The target is the tRNA (adenosine(37)-N6)-threonylcarbamoyltransferase complex dimerization subunit type 1, TsaB, from a Trueperaceae bacterium.

Target sequence: MTSDPSPWYLGLDTATPWLALALWSPAGADGATDVVHRHAIDLGRDLAGALMGELDAFVRAHDVAPEALRAIGVGVGPGSFTGIRIGIAAALGLGRGLGVAVAGAGTLEALALAGLDDGEVGWSAIDARRGAVYAGRFRRIGDDIDVLEEGRRRPRAEVPPGARLVEGIAPDAFHAARAARAGAPLLPRYG

Starting binder sequence: MKLKSKQLLEFRFYVKMAEAGSDDEKIRKLAEKLYKIGKENGFSSEEIEEARRKAEAELKKFE

Modelled complex:
Amino acid sequence: MTSDPSPWYLGLDTATPWLALALWSPAGADGATDVVHRHAIDLGRDLAGALMGELDAFVRAHDVAPEALRAIGVGVGPGSFTGIRIGIAAALGLGRGLGVAVAGAGTLEALALAGLDDGEVGWSAIDARRGAVYAGRFRRIGDDIDVLEEGRRRPRAEVPPGARLVEGIAPDAFHAARAARAGAPLLPRYG
Amino acid sequence: MKLKSKQLLEFRFYVKMAEAGSDDEKIRKLAEKLYKIGKENGFSSEEIEEARRKAEAELKKFE
């Protein structure tokens, strides 16, 4: 008797100028190790044109069969309105094609996961133009992110000077992959 | 990633419709381009239109 193939979860986040991707196979009861692959690339305004190719290359580079994907997680923002819509659409289209569910994950939390050390408290921010940011305050515990202050659009000056601040890096799409396994609801946070 | 060609057509509709939003001119240009791709891959006009409608209906839920 063959055992079921290892499950994989795909995460993507396009709410920032980055295309952020993650593939995750959690440790199983059979002793299989936890595997996480990450990829991020700054695509700017060519996101829609490049997304399928980058996603295909990423999945192939790690030898993940599309049929092994159990669910997809997608960053829901806040951030770029067009970027968020493209990411959700890609996740829905891929999920429909593969017959798997799509979950939502907060983009500021994905930034916190990328930039905060274990146990650290800090702010995550995404430029919202015209002197504003989307910003919230978080605590990292292992791979979990606790929300201390909800993300919202606010003047940049409201982020305390000298505070620990995560900004200007790619979100960690592993946060979306974890949301996929958890079955989190897909609820956009355009901002 | 190896999607079947119908699944790939559907994926392209999802992504491109999200990019076009409510812009009628972008939607028209998208339809022309995706119909050509669908025809090149052997899909009937009915199959191409079904893929378009499916993507449109699902994306509407997230507007």

Every structure below is modelled, and every verdict on binding is a prediction read from how the modelled interface scores, not a laboratory measurement.

The first design carries one replacement, K to N at position 2. This residue lies in the loop that begins the binder, and its lysine makes only slight contact with the target's D56 and P66. The new design is predicted to bind about as well as the start, so the starting design remains the baseline. The asparagine keeps a light touch on P66 and loses the one on D56. A side chain with so little contact probably has little to lose, which would fit the flat result.

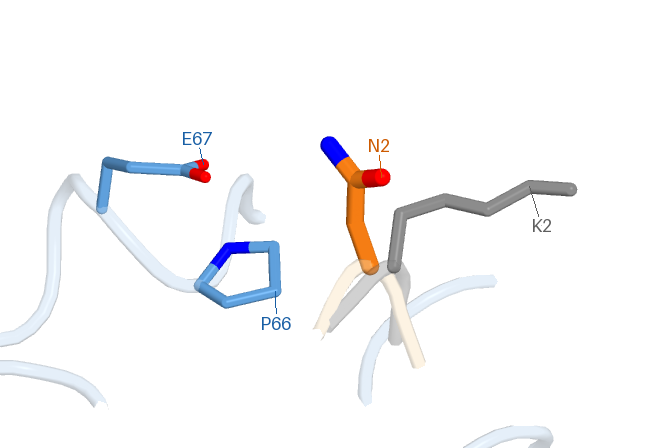
K to N at position 2 of the binder, with the old side chain in gray, the new one in orange and the target's P66 and E67 in blue. These views use one predicted model apiece and draw its polar contacts as dashes; the discussion ignores those that don't recur across predictions.

Next comes M to K at position 1, the first residue of the same loop. The methionine lies against the target's D56, V59, P66 and L94, and its backbone hydrogen-bonds to D56. With lysine there, the design is predicted to bind worse, and the baseline stays as it was. The model offers no pose reliable enough to show where the lysine goes. The likely reason is charge: V59, P66 and L94 form a largely greasy surface, and a charged side chain is a poor replacement for a hydrophobic one there, even with the acidic D56 nearby.

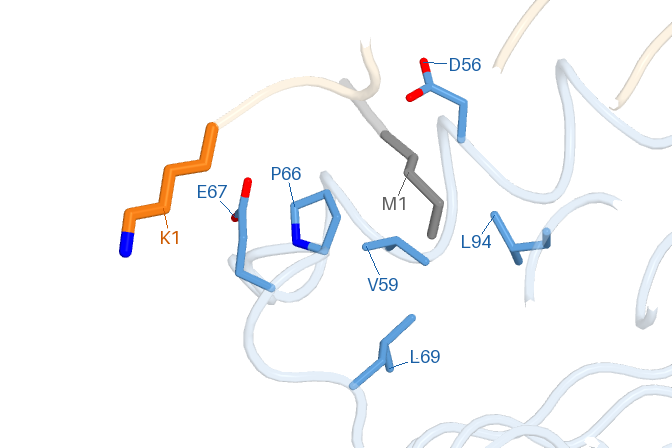
M to K at position 1, laid onto the earlier design's pose, with the target's D56, V59, P66, E67, L69 and L94.

The third design changes L to Y at position 3, the loop residue whose leucine rests on the target's L94 and L98. It is computed to be unfavorable against the baseline, which is kept. Again the new side chain has no dependable pose, so its contacts cannot be compared. Tyrosine is bulkier than leucine and brings a polar hydroxyl, and either feature may suit a site lined by two leucines less well.

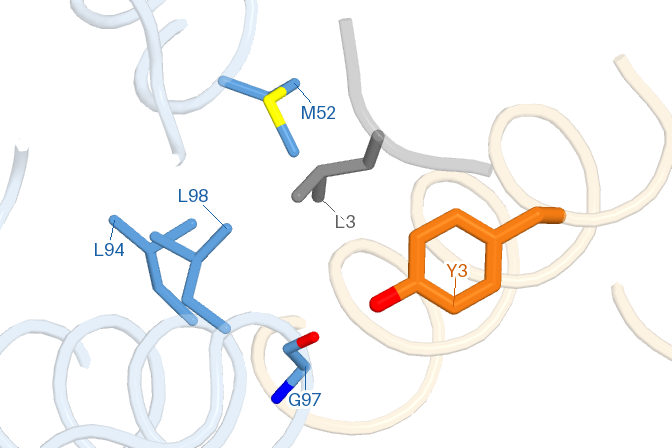
L to Y at position 3, laid onto the earlier design's pose, with the target's M52, L94, G97 and L98.

At the other end of the binder, F becomes Y at position 62, in helix 3. The phenylalanine sits against the target's L92, L186 and P188, while its backbone hydrogen-bonds to Y190. This design is predicted to bind better than the baseline and takes its place, so Y62 is carried forward. The listed contacts are the same before and after. All that is added is a hydroxyl on an aromatic ring that keeps its hydrophobic neighbors; that group may be what helps, but the contacts do not show how.

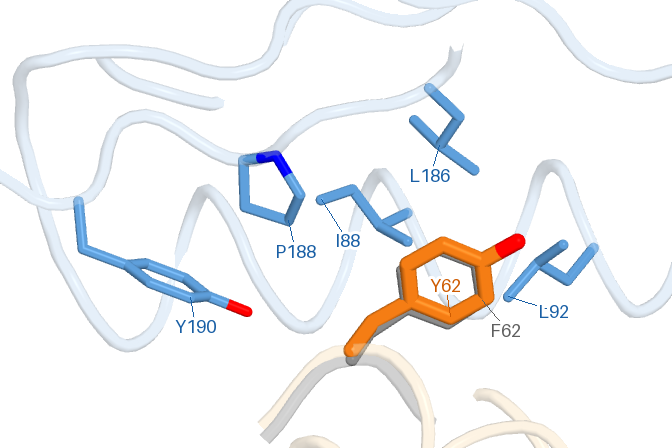
F to Y at position 62, with the target's I88, L92, L186, P188 and Y190.

Two replacements then arrive together: A to L at position 18 and Y to K at position 62. A18, in helix 1, touches the target's R85 and I86 and makes a backbone hydrogen bond to R85; Y62 has the contacts just described. The pair is predicted to bind far worse, and the baseline is unchanged. Neither new side chain is placed with confidence. Lysine would put a charge where an aromatic ring met L92, L186 and P188, and leucine would add bulk at a small residue. Either could be responsible, and this design cannot separate them.

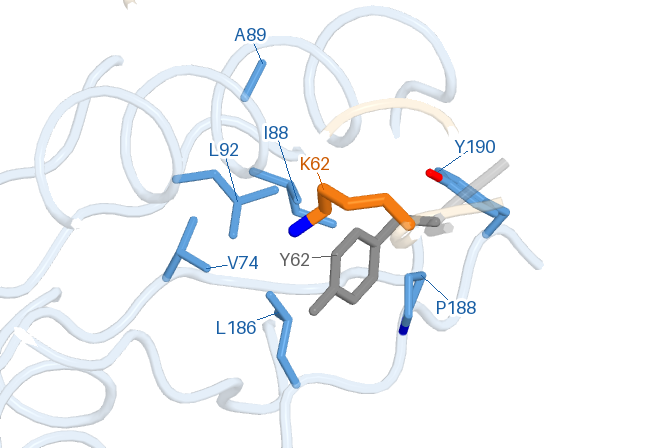
Y to K at position 62, laid onto the earlier design's pose, with the target's V74, I88, A89, L92, L186, P188 and Y190.

Position 1 is varied again, this time M to L. The methionine still covers D56, V59, P66 and L94 on the target, with its backbone bonded to D56. The result is computed to be neither favorable nor unfavorable, and methionine stays in the baseline. Leucine keeps the backbone hydrogen bond and the contacts with V59, P66 and L94, giving up only the side-chain contact with D56. One hydrophobic side chain appears to do the work of another here, whereas the charged lysine did not.

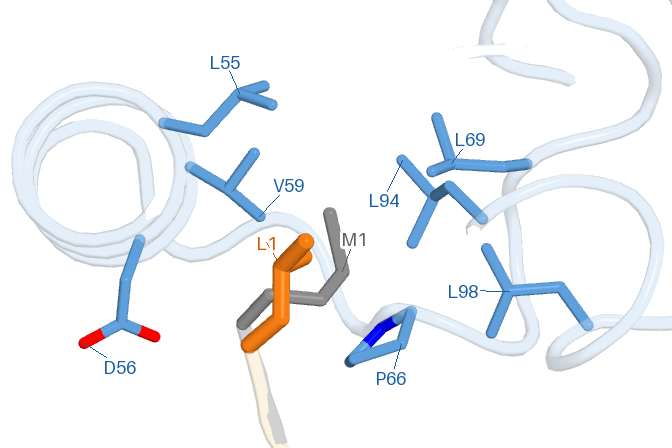
M to L at position 1, with the target's L55, D56, V59, P66, L69, L94 and L98.

The next replacement is K to R at position 16, in helix 1, where the lysine only grazes the target's A48 and G49. The design with arginine is predicted to bind better and becomes the baseline, now carrying R16 and Y62. The arginine settles more firmly against A48, and the binder's L3 also gains contact with the target's G97. Since the positive charge is unchanged, the larger side chain and its fuller contact are the likelier explanation.

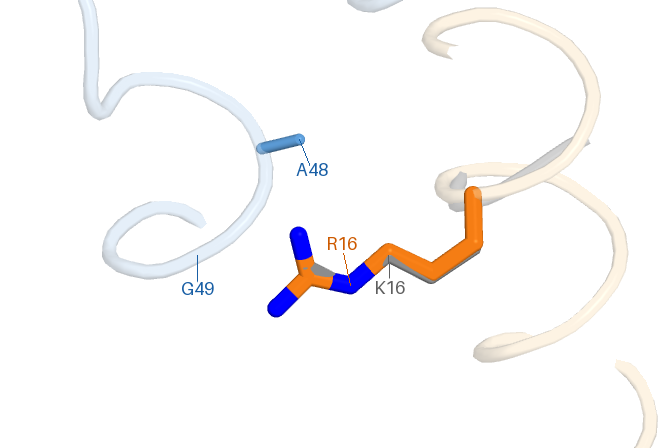
K to R at position 16, with the target's A48 and G49.

One residue earlier in helix 1, V changes to F at position 15. The valine fits against two small target residues, A48 and A90. The phenylalanine design is predicted to bind far worse, so valine is retained. No trustworthy pose emerges for the new ring. Size is the natural suspect: a large aromatic group probably has too little room where valine already meets the two alanines.

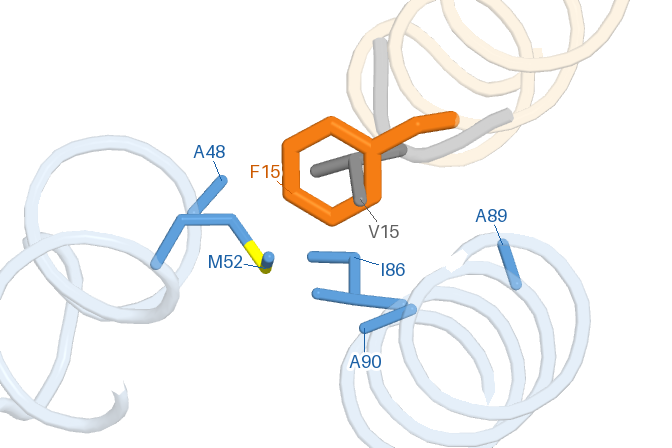
V to F at position 15, with the target's A48, M52, I86, A89 and A90.

Y to F at position 14, also in helix 1, removes a single hydroxyl. The tyrosine lies on the target's A89, L92, G93 and R96. Without that hydroxyl the design is predicted to bind about equally well, and the baseline keeps its tyrosine. All four contacts survive in the model. The aromatic ring, common to both residues, seems to supply most of what this position offers.

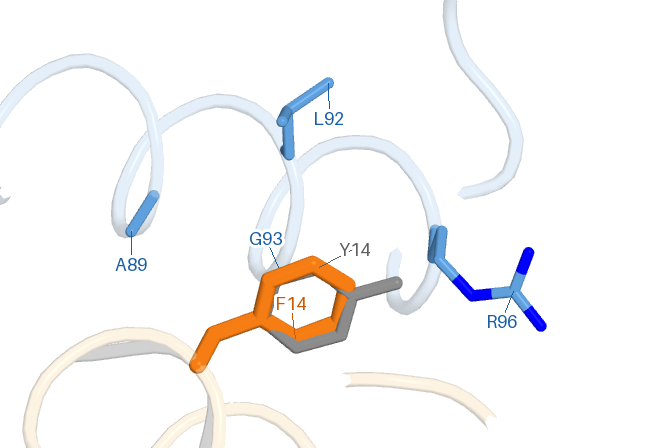
Y to F at position 14, with the target's A89, L92, G93 and R96.

Position 18 returns alone, as A to G. The alanine touches the target's R85 and its backbone hydrogen-bonds to the same residue. The glycine design is computed to be on a par with the baseline, which does not change. The side-chain contact disappears, but the backbone hydrogen bond remains, and the binder's E19 gains a backbone hydrogen bond to R85 as well. In addition, the binder's K54 no longer sits close to the like-charged R96. The kept backbone bond may explain why losing one methyl group costs so little.

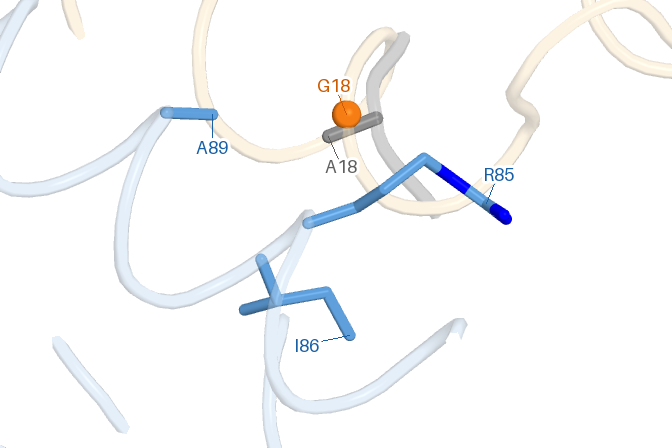
A to G at position 18, with the target's R85, I86 and A89.

V to I at position 15 is a gentler enlargement than phenylalanine, tried at the same contact with the target's A48 and A90. It is nevertheless predicted to bind worse, and V15 stays. Isoleucine keeps both alanine contacts, and the binder's E63 even gains a salt bridge with R85, while L3 loses its contact with G97. Isoleucine is just one carbon larger than valine, so the result again points to limited room, though the contacts alone do not prove it.

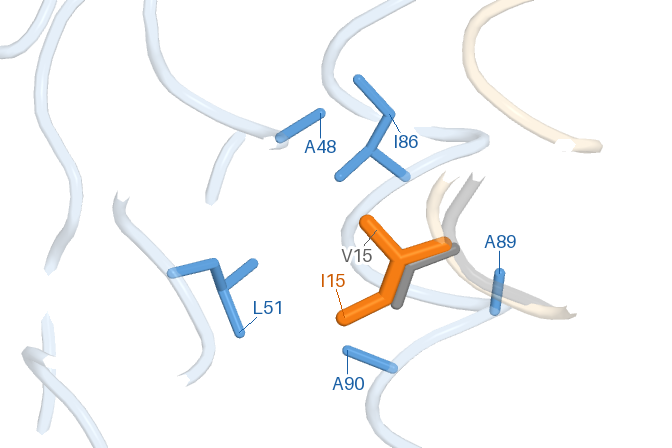
V to I at position 15, with the target's A48, L51, I86, A89 and A90.

Another pair follows: M to L at position 1 and F to Y at position 11. M1 holds its backbone hydrogen bond to D56 and its contacts with V59, P66 and L94, while F11, in helix 1, lies against the target's M52, A90, G93 and L94. Together the two are predicted to bind better, and both L1 and Y11 enter the baseline. L1 now also reaches M52 and L55, Y11 keeps every contact of the phenylalanine, and L3 lets go of L94. M to L made no clear difference by itself in an earlier baseline, but F to Y is not tested alone, so the gain belongs to the pair.

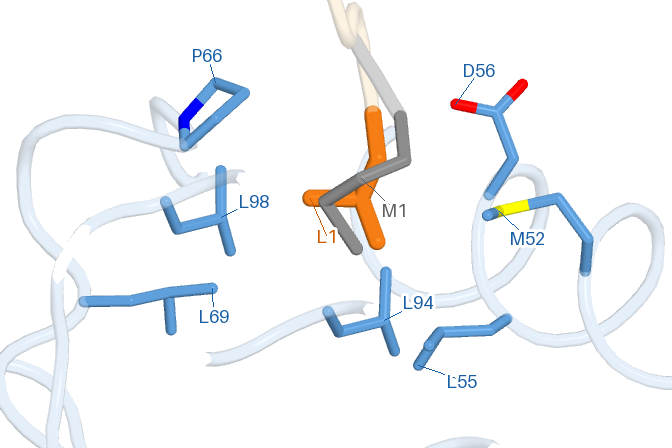
M to L at position 1, with the target's M52, L55, D56, P66, L69, L94 and L98.

K to N at position 2 is now tried in this altered setting. Here the lysine lies close to the target's R60, another positive charge. This time the replacement is predicted to bind better, and N2 joins the baseline. The asparagine leaves the repulsion behind and rests on P66. Removing a like charge is a reasonable explanation, and it fits the earlier flat result, when no such clash with R60 was modelled.

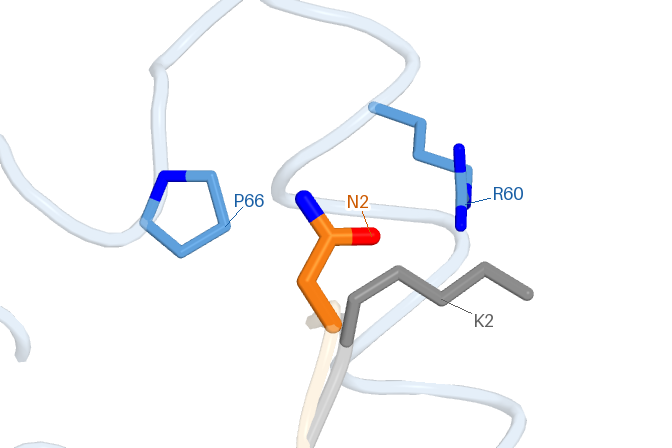
K to N at position 2, with the target's R60 and P66.

Position 62 is examined once more, with Y to M. The tyrosine contacts L92, L186 and P188, and its backbone bonds to Y190. The methionine design is predicted to bind far worse, and Y62 is kept. Methionine touches I88 and L92 but loses L186, P188 and the hydrogen bond to Y190; the binder's E58 also gives up its contact with L92. Greasiness alone is evidently not enough in the model, and an aromatic ring seems better suited to this site.

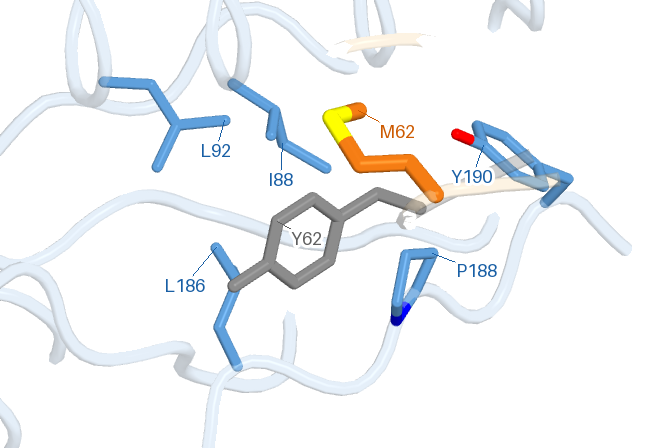
Y to M at position 62, with the target's I88, L92, L186, P188 and Y190.

In the middle of helix 1, Y becomes K at position 11, where the tyrosine meets the target's M52, A90 and G93. The design is computed to be strongly unfavorable, and the baseline holds. The lysine has no pose worth interpreting. A flexible, charged chain in place of an aromatic ring probably pays a high price beside the hydrophobic M52 and A90.

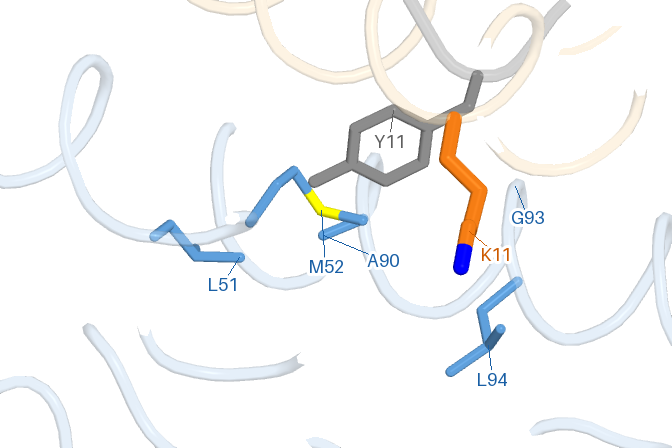
Y to K at position 11, with the target's L51, M52, A90, G93 and L94.

The last design combines L to Y at position 30, in helix 2, with K to R at position 54, in helix 3. L30 has no lasting contact with the target, and K54 sits near the like-charged R96. The pair is predicted to bind better and is carried forward. Y30 still makes no steady contact, and R54 remains close to R96, but the binder's E10 now forms a salt bridge with R96. That new pairing of opposite charges may help; which replacement deserves the credit, the contacts do not say.

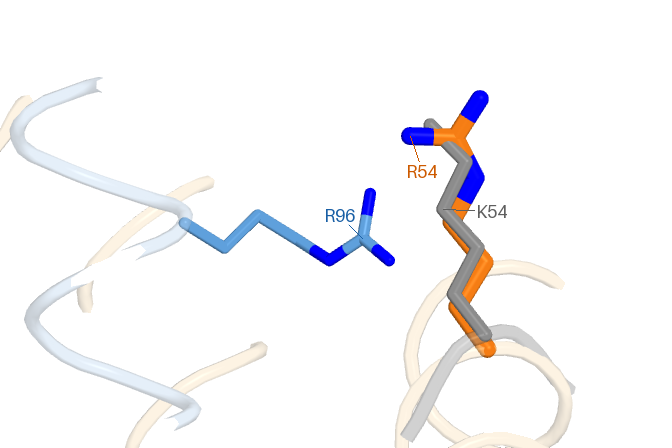
K to R at position 54, with the target's R96.

This last design is the best overall, predicted to bind far better than the start. It carries L1, N2, Y11, R16, Y30, R54 and Y62.

Final binder sequence: LNLKSKQLLEYRFYVRMAEAGSDDEKIRKYAEKLYKIGKENGFSSEEIEEARRRAEAELKKYE

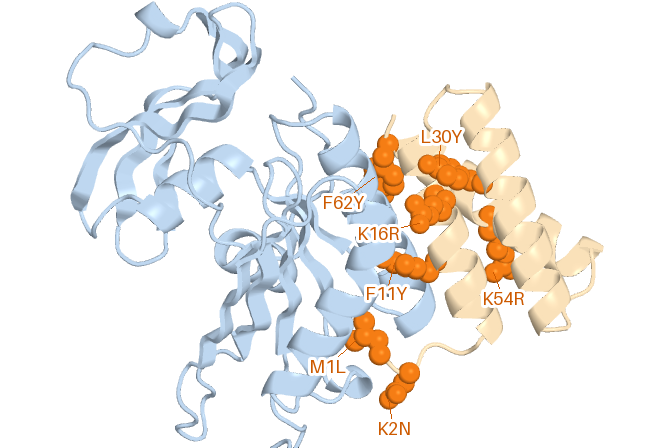
The whole final complex, with the target in pale blue, the binder in pale orange and the side chains that differ from the start as orange spheres.

What the predictions favor for this target is a mostly hydrophobic face with polar groups at chosen points. Position 1 calls for an uncharged, greasy side chain against V59, P66 and L94: methionine and leucine both serve, and lysine does not. Leucine is the better choice at position 3 over tyrosine, the only alternative tried. At position 2, asparagine is at least as good as lysine, and better once lysine lies near R60.

Along helix 1, position 11 wants an aromatic ring over M52, A90 and G93, not a lysine; tyrosine's advantage over phenylalanine is seen only alongside M to L at position 1. Position 14 accepts either aromatic residue. Position 15 should stay as small as valine, because both larger side chains are predicted to do worse beside A48 and A90. Arginine is favored over lysine at position 16, where the final model also pairs it with the target's D46. Position 18 tolerates alanine or glycine while its backbone holds R85; leucine there remains doubtful, having been tried only with a damaging partner at position 62.

In helix 3, position 62 is the most demanding: tyrosine is favored over phenylalanine, methionine is far worse, and lysine appears in a far worse pair. Near R96, acidic residues are the sensible partners, as E10 and E58 show in the final model, although neither was varied. The benefit of Y30 and R54 is known only for the two together. Above all, the predictions warn against placing lysine on the greasy surface and against crowding the alanines.